Researcher: The target is large ribosomal subunit protein uL22: METIAKHRYARTSAQKARLVADLIRGKKVAQALEILTFTNKKAAALVKKVLESAIANAEHNDGADIDDLKVAKIFVDEGPSMKRVMPRAKGRADRILKRTSHITVVVSDR

The starting nanobody, numbered sequentially along its chain, is: DVQLQASGGGSVQAGGSLRLSCVASQNISYFIIMGWYRQVPGSQRERVALIISDRAFPAGSVEGRFTISRDNAKNSIYLQMNNLKPEDSAVYYCRAYSSGYYWGQGTQVTVSS

Predicted complex (target, then binder):
């Protein structure tokens, strides 16, 4: 049994989110939450919220025992990027690229 | 080993309210997933509500009537039960999860018509 949760347009780059995703892939959900809680990165907080929703959905909808759940799949797709203007010295302005990502977490009790 | 002590049960009339408390022997900030369950004799324990970090996830049968919360400073989680119905009568248990999981002693809730 698999239960999915997704967060679209997360305000972090796919590269940053994938580094966090790699820390928890295949782990039991309680261990994954501990890793994310003590990982001091913005992307970890975003991934953690997705994982929390997946756990609650699995327990609520499918009656899954939390002790049996693990992160069966986690992947991150690139989302749209937004260009921002940042003022610079001497009247110049730079454009900076604000990236987004789509975070998908699948938990399973198999 | 963690000890969990549930309290606050009692008898109320239908439509009444109760607030259950669960106090842990350890700092509950280490238990990211905690919750409340209930059991009627002869039946399996039923999930009532989970709290994951500070996000509450009540079961559909009690959504809108029951609210789970946590207070890490008081080392406790709570279950506020409003608009109680006779079918809510059960022994209520709190649970904590980590690398294993722990159950507290139950507290009886009895709702009369």

All structures and binding outcomes here are computational predictions, and none has been measured.

What does S53K/R55N do in the binder's CDR2?

Modeller: It is predicted to weaken binding. Binder S53 hydrogen-bonds to target K48 and E52, while R55 forms a salt bridge with E52 and hydrogen-bonds to target S53 and the K49 backbone. The variant has no reliable pose. Either the long lysine or the loss of arginine could be responsible.

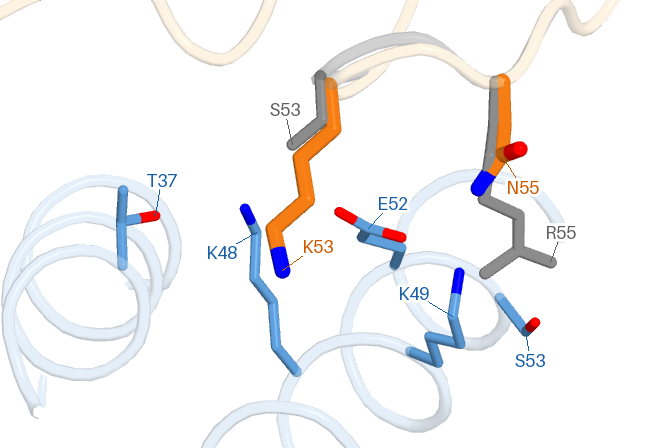
S53K/R55N is overlaid on the earlier pose near target K48, K49 and E52, with old side chains gray, new ones orange and target residues blue. These views use one predicted model apiece and draw its polar contacts as dashes; the text goes by what most predictions agree on, which may be fewer bonds.

Researcher: And I52M/F57V, also in CDR2?

Modeller: The modelled interface holds level, so the baseline stays. Methionine keeps isoleucine's packing on target E52 and I55 and adds A56, which binder residue 57 contacts as either phenylalanine or valine. However, binder R55 loses its links to E52 and K49, perhaps cancelling any gain.

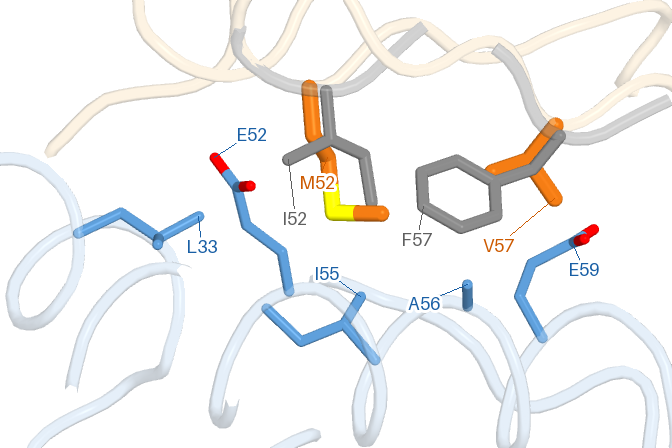
I52M/F57V is shown with target E52, I55 and A56.

Researcher: What about S98N/Y101I in CDR3?

Modeller: Predicted binding is essentially unchanged. Serine grazes target A30 and E34, and asparagine only A30. Isoleucine rests against target D67 as tyrosine does, so that contact does not seem to require a ring.

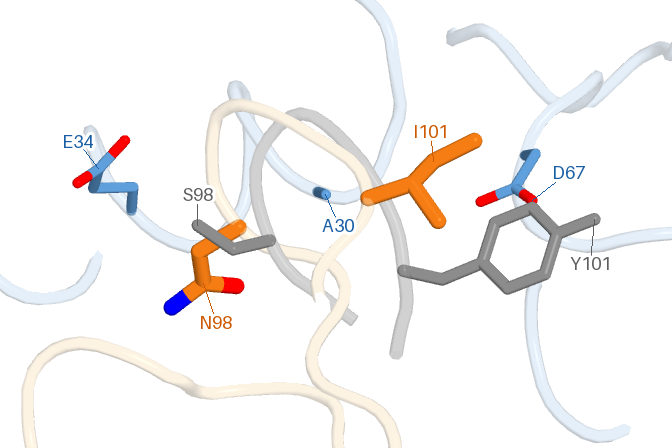
S98N/Y101I is shown with target A30, E34 and D67.

Researcher: Does S98T alone make a difference?

Modeller: It has little effect on predicted binding. Threonine, like serine, only brushes target A30 and E34, so its extra methyl finds little to hold. Binder I32 and R55 lose packing on target E34 and E52, respectively, without evident cost.

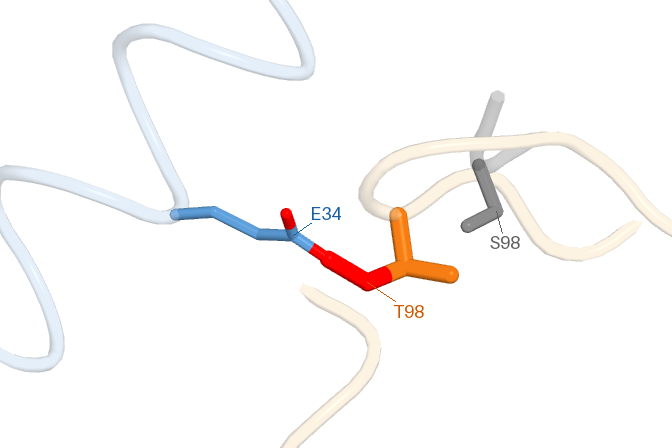
S98T is shown beside target E34.

Researcher: How does S53L fare?

Modeller: The modelled interface deteriorates. Leucine cannot make serine's hydrogen bonds to target K48 and E52, and no dependable pose emerges. A larger hydrophobic group may fit poorly beside these charged residues.

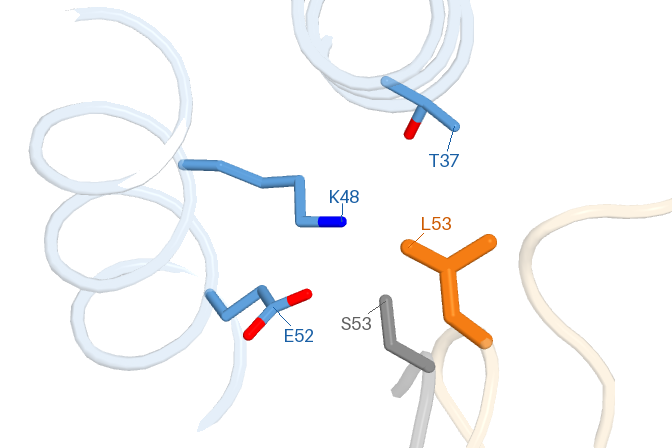
S53L is shown with target T37, K48 and E52.

Researcher: And a polar side chain there, S53H?

Modeller: That is predicted to weaken binding too. Histidine can hydrogen-bond, yet serine's contacts with target K48 and E52 give way to an uncertain pose. Lysine, leucine and histidine are all larger than serine, which suggests limited room.

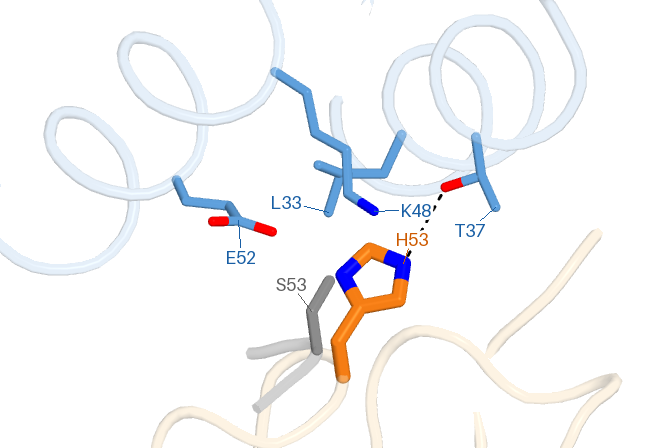
S53H is shown with target L33, T37, K48 and E52.

Researcher: What happens with F57V by itself?

Modeller: It is predicted to strengthen binding and becomes the baseline. Valine keeps phenylalanine's contact with target A56, and binder R55 now packs there too. Meanwhile, binder I32, I33 and S53 lose contacts with target E34, I66 and K48, respectively. The smaller side chain may sit more easily against the helix, though the contacts do not clearly explain the gain.

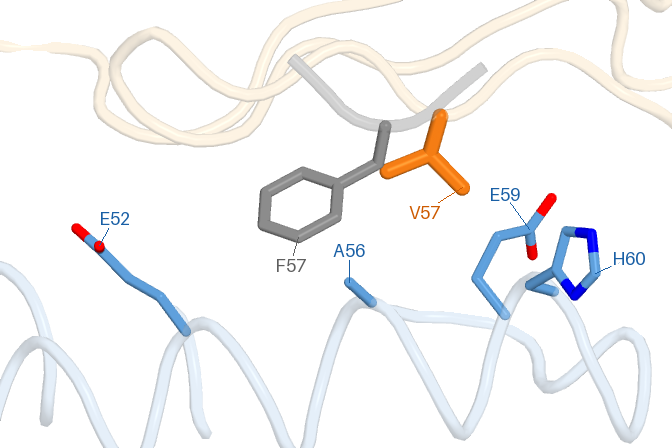
F57V is shown with target E52, A56, E59 and H60.

Researcher: With V57 in place, what does S99G do in CDR3?

Modeller: The modelled interface improves, and G99 joins the baseline. Serine has no stable target contact, whereas glycine's backbone hydrogen-bonds to target E34. Glycine's flexibility plausibly lets the loop adopt the necessary shape. Binder I33 and Y97 gain packing on target A30, and I33 regains I66, although I52 leaves A56 and Y97 leaves I66.

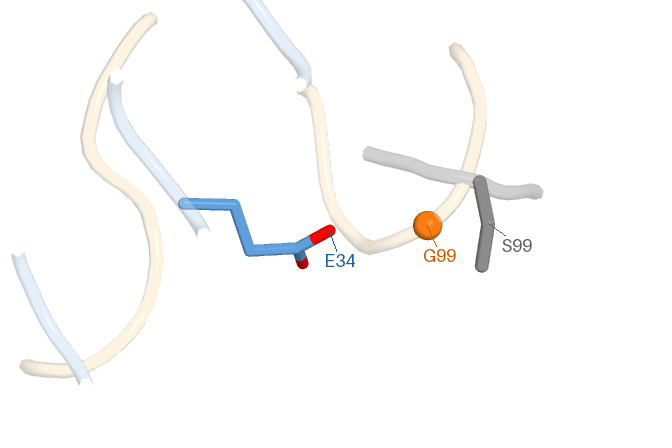
S99G is shown near target E34, with the old binder overlaid on the new pose.

Researcher: And next door, S98R?

Modeller: Predicted binding stays about the same, so S98 remains. Serine only skims target E34, while arginine forms a salt bridge with it and packs on F38. The cost of ordering and desolvating a long, charged side chain may offset those contacts.

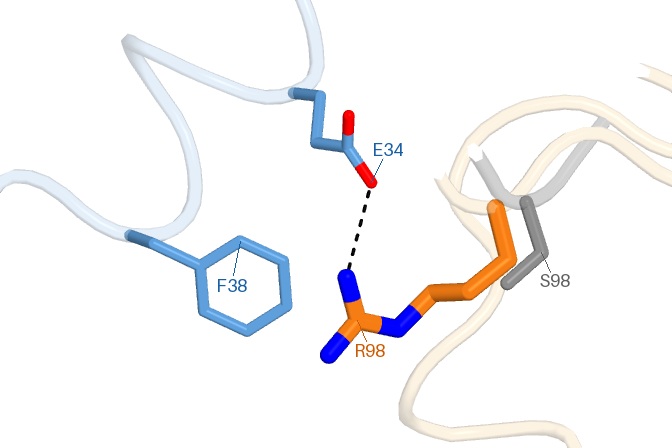
S98R is shown with target E34 and F38.

Researcher: What comes of I52T/G99D?

Modeller: The modelled interface deteriorates sharply, leaving no trustworthy pose. Threonine offers less hydrophobic surface than the isoleucine lying on target E52 and I55. Aspartate puts a negative charge where glycine's backbone bonds to the acidic target E34. Either could hurt, and this round cannot separate them.

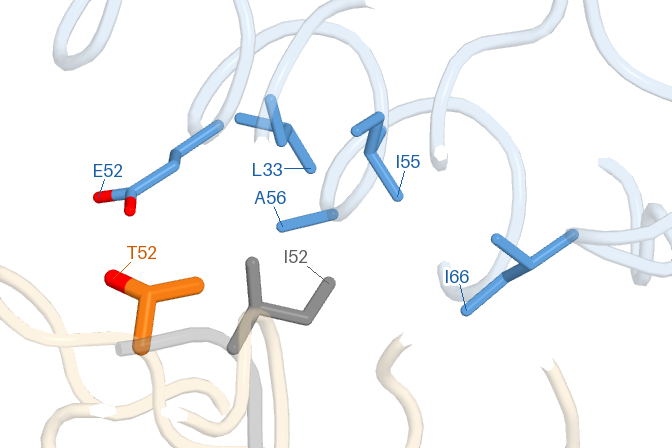
I52T is shown with target L33, E52, I55, A56 and I66.

Researcher: How about R55P in CDR2?

Modeller: It makes no clear difference to predicted binding and is not kept. Arginine hydrogen-bonds to target S53 and packs on A56, while proline makes no lasting contact. Binder L50 and V57 also lose packing, and I32 regains target E34. The arginine appears dispensable in this baseline.

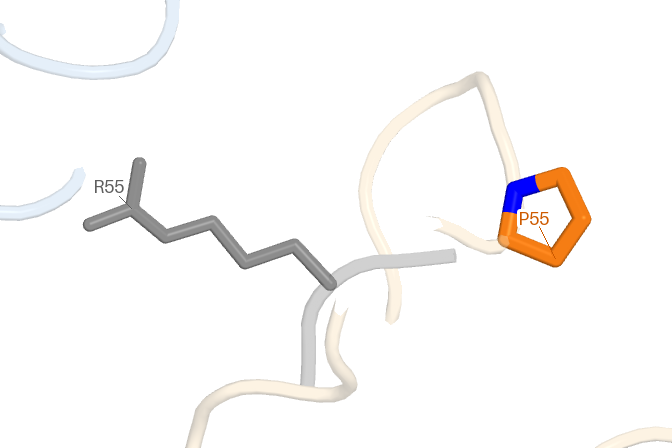
R55P is shown with the old binder overlaid on the new pose and no target residue close enough to draw.

Researcher: What does I33R do in CDR1?

Modeller: It is predicted to weaken binding greatly. Isoleucine nestles against target A30, L33 and I66, and with arginine the pose becomes unreliable. That hydrophobic patch probably offers nothing to compensate a buried charge.

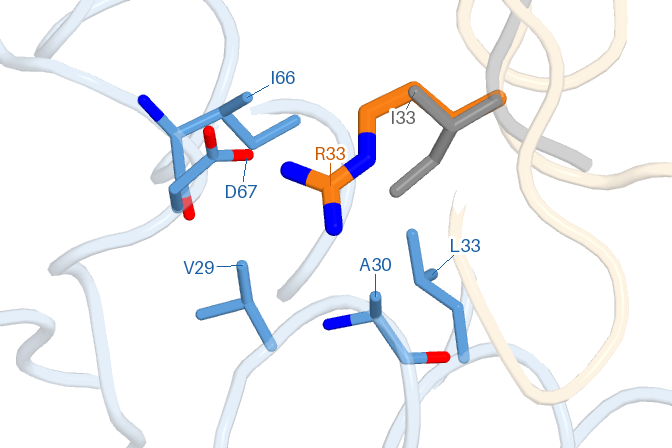
I33R is overlaid on the earlier pose near target A30, L33 and I66.

Researcher: And R95Q in CDR3?

Modeller: Here too the modelled interface deteriorates severely. Arginine forms a salt bridge with target D67, which neutral glutamine cannot reproduce, and the variant finds no convincing placement. This charge pair seems to anchor the binder.

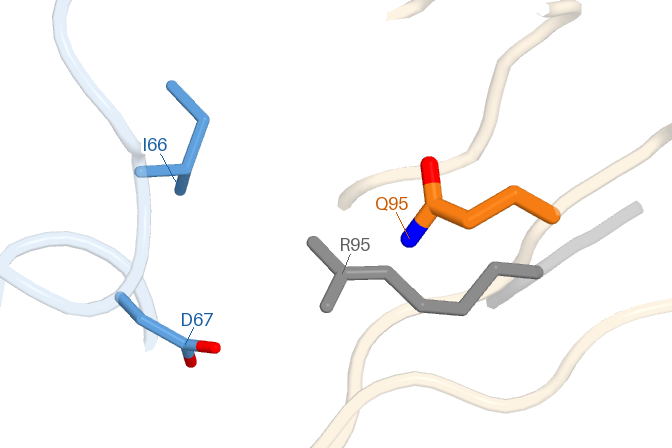
R95Q is shown with target I66 and D67.

Researcher: Back in CDR2, what about P58I?

Modeller: Predicted binding hardly moves, and the baseline stands. Proline just reaches target H60, and isoleucine has no consistent contact, suggesting a peripheral position. Elsewhere, binder I32 gains packing on target E34 while Y30 loses F38.

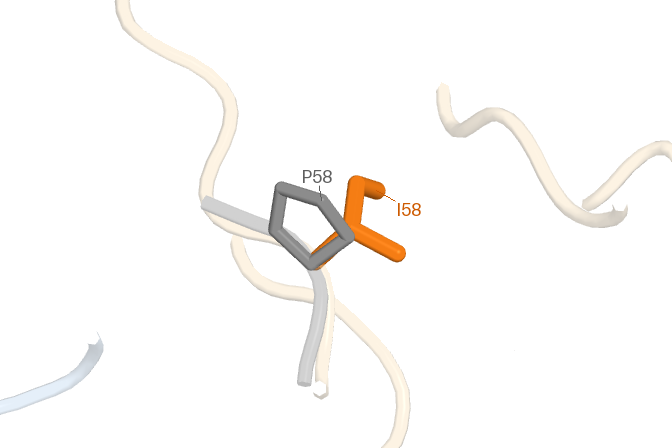
P58I is shown with no target residue close enough to draw.

Researcher: How does Y101R turn out?

Modeller: It is predicted to weaken binding. Tyrosine packs on target D67 and hydrogen-bonds to it, and arginine keeps the packing and makes a salt bridge. But binder I33 loses target I66, and Y97 shifts from A30 and E34 to I66. That rearrangement may cost more than the charge pair supplies.

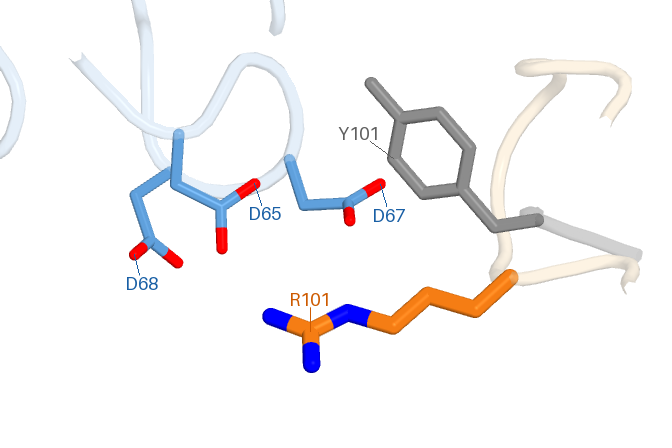
Y101R is shown near target D65, D67 and D68, with the old binder overlaid on the new pose.

Researcher: What about I33S/G99A?

Modeller: A large loss of binding is predicted, with no credible pose. Serine is too small and polar to replace isoleucine on target A30, L33 and I66. Alanine may restrict the backbone that bonds to target E34. Their separate effects are unknown.

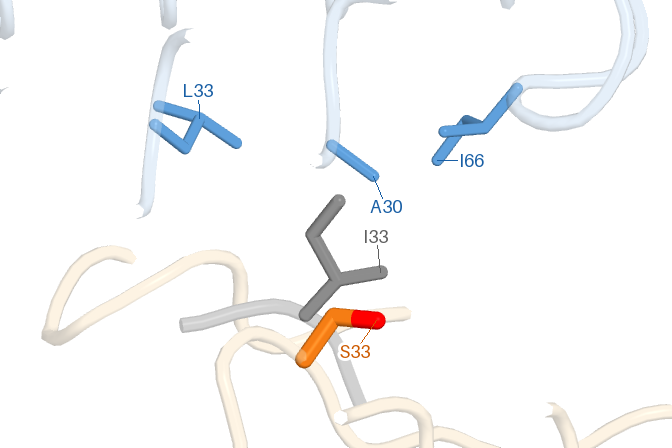
I33S is shown with target A30, L33 and I66.

Researcher: And Y97F in CDR3?

Modeller: The modelled interface deteriorates. Tyrosine lies against target A30 and E34, whereas phenylalanine packs on I66. Binder S98 gains a hydrogen bond to E34 and I52 gains packing on A56, but these do not compensate. The hydroxyl may help keep the ring in its more favorable position.

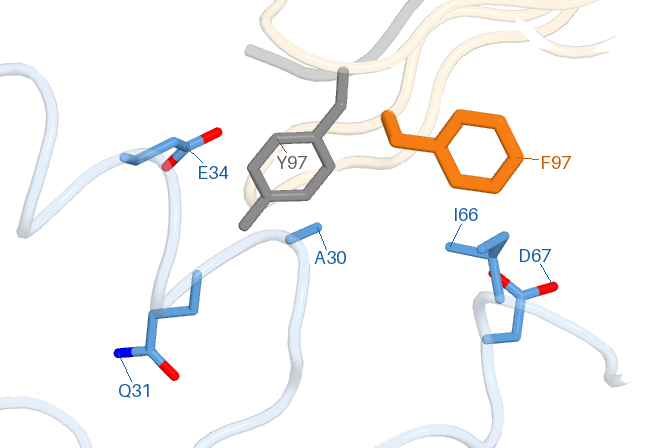
Y97F is shown with target A30, E34 and I66.

Researcher: What does I32P/S53G do?

Modeller: It is predicted to strengthen binding greatly, and both edits enter the baseline. In CDR1, isoleucine packs on target L33 and T37, and proline on L33 and E34. In CDR2, glycine gives up serine's hydrogen bond and only grazes target E52. Binder Y97 gains packing on target Q31, and Y101 on A30. Proline might stiffen its loop while glycine frees space, but neither is tested alone, so the credit belongs to the pair.

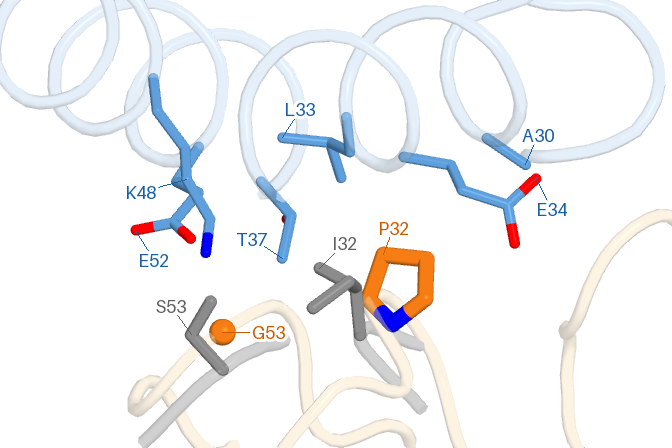
I32P/S53G is shown with target L33, E34, T37 and E52.

Researcher: Which design is best overall?

Modeller: The one carrying I32P/S53G/F57V/S99G, with a confidently modelled interface and much stronger predicted binding than the start: DVQLQASGGGSVQAGGSLRLSCVASQNISYFPIMGWYRQVPGSQRERVALIIGDRAVPAGSVEGRFTISRDNAKNSIYLQMNNLKPEDSAVYYCRAYSGGYYWGQGTQVTVSS

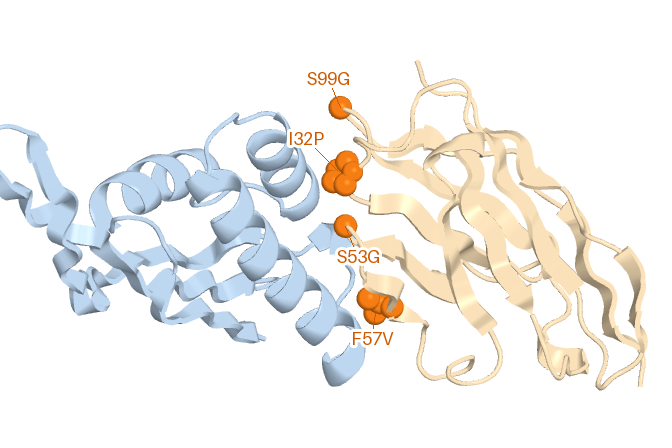
The final complex shows the target in pale blue, the binder in pale orange and side chains changed from the start as orange spheres.

Researcher: So what does this target want from a binder?

Modeller: The predictions favor hydrophobic packing on its helices, supported by specific polar contacts. Binder I33 covers target A30, L33 and I66, and I52 lies against E52, I55, A56 and I66. Position 95 needs a positive charge for target D67, and position 97 prefers tyrosine to phenylalanine beside A30, Q31 and E34. Binder Y30, R47, L50 and D54 also make contacts, but no round tests them.

Compact residues are favored around this core: valine at binder position 57, glycine at 99 for its backbone bond to target E34, and proline at 32 together with glycine at 53. Positions 55, 58 and 98 appear more tolerant.

The predictions argue against bulk at binder position 53, charged or polar replacements at 33, and losing the charge at 95. Extra salt bridges are no guarantee either: arginine brings no predicted gain at 98 and a predicted loss at 101.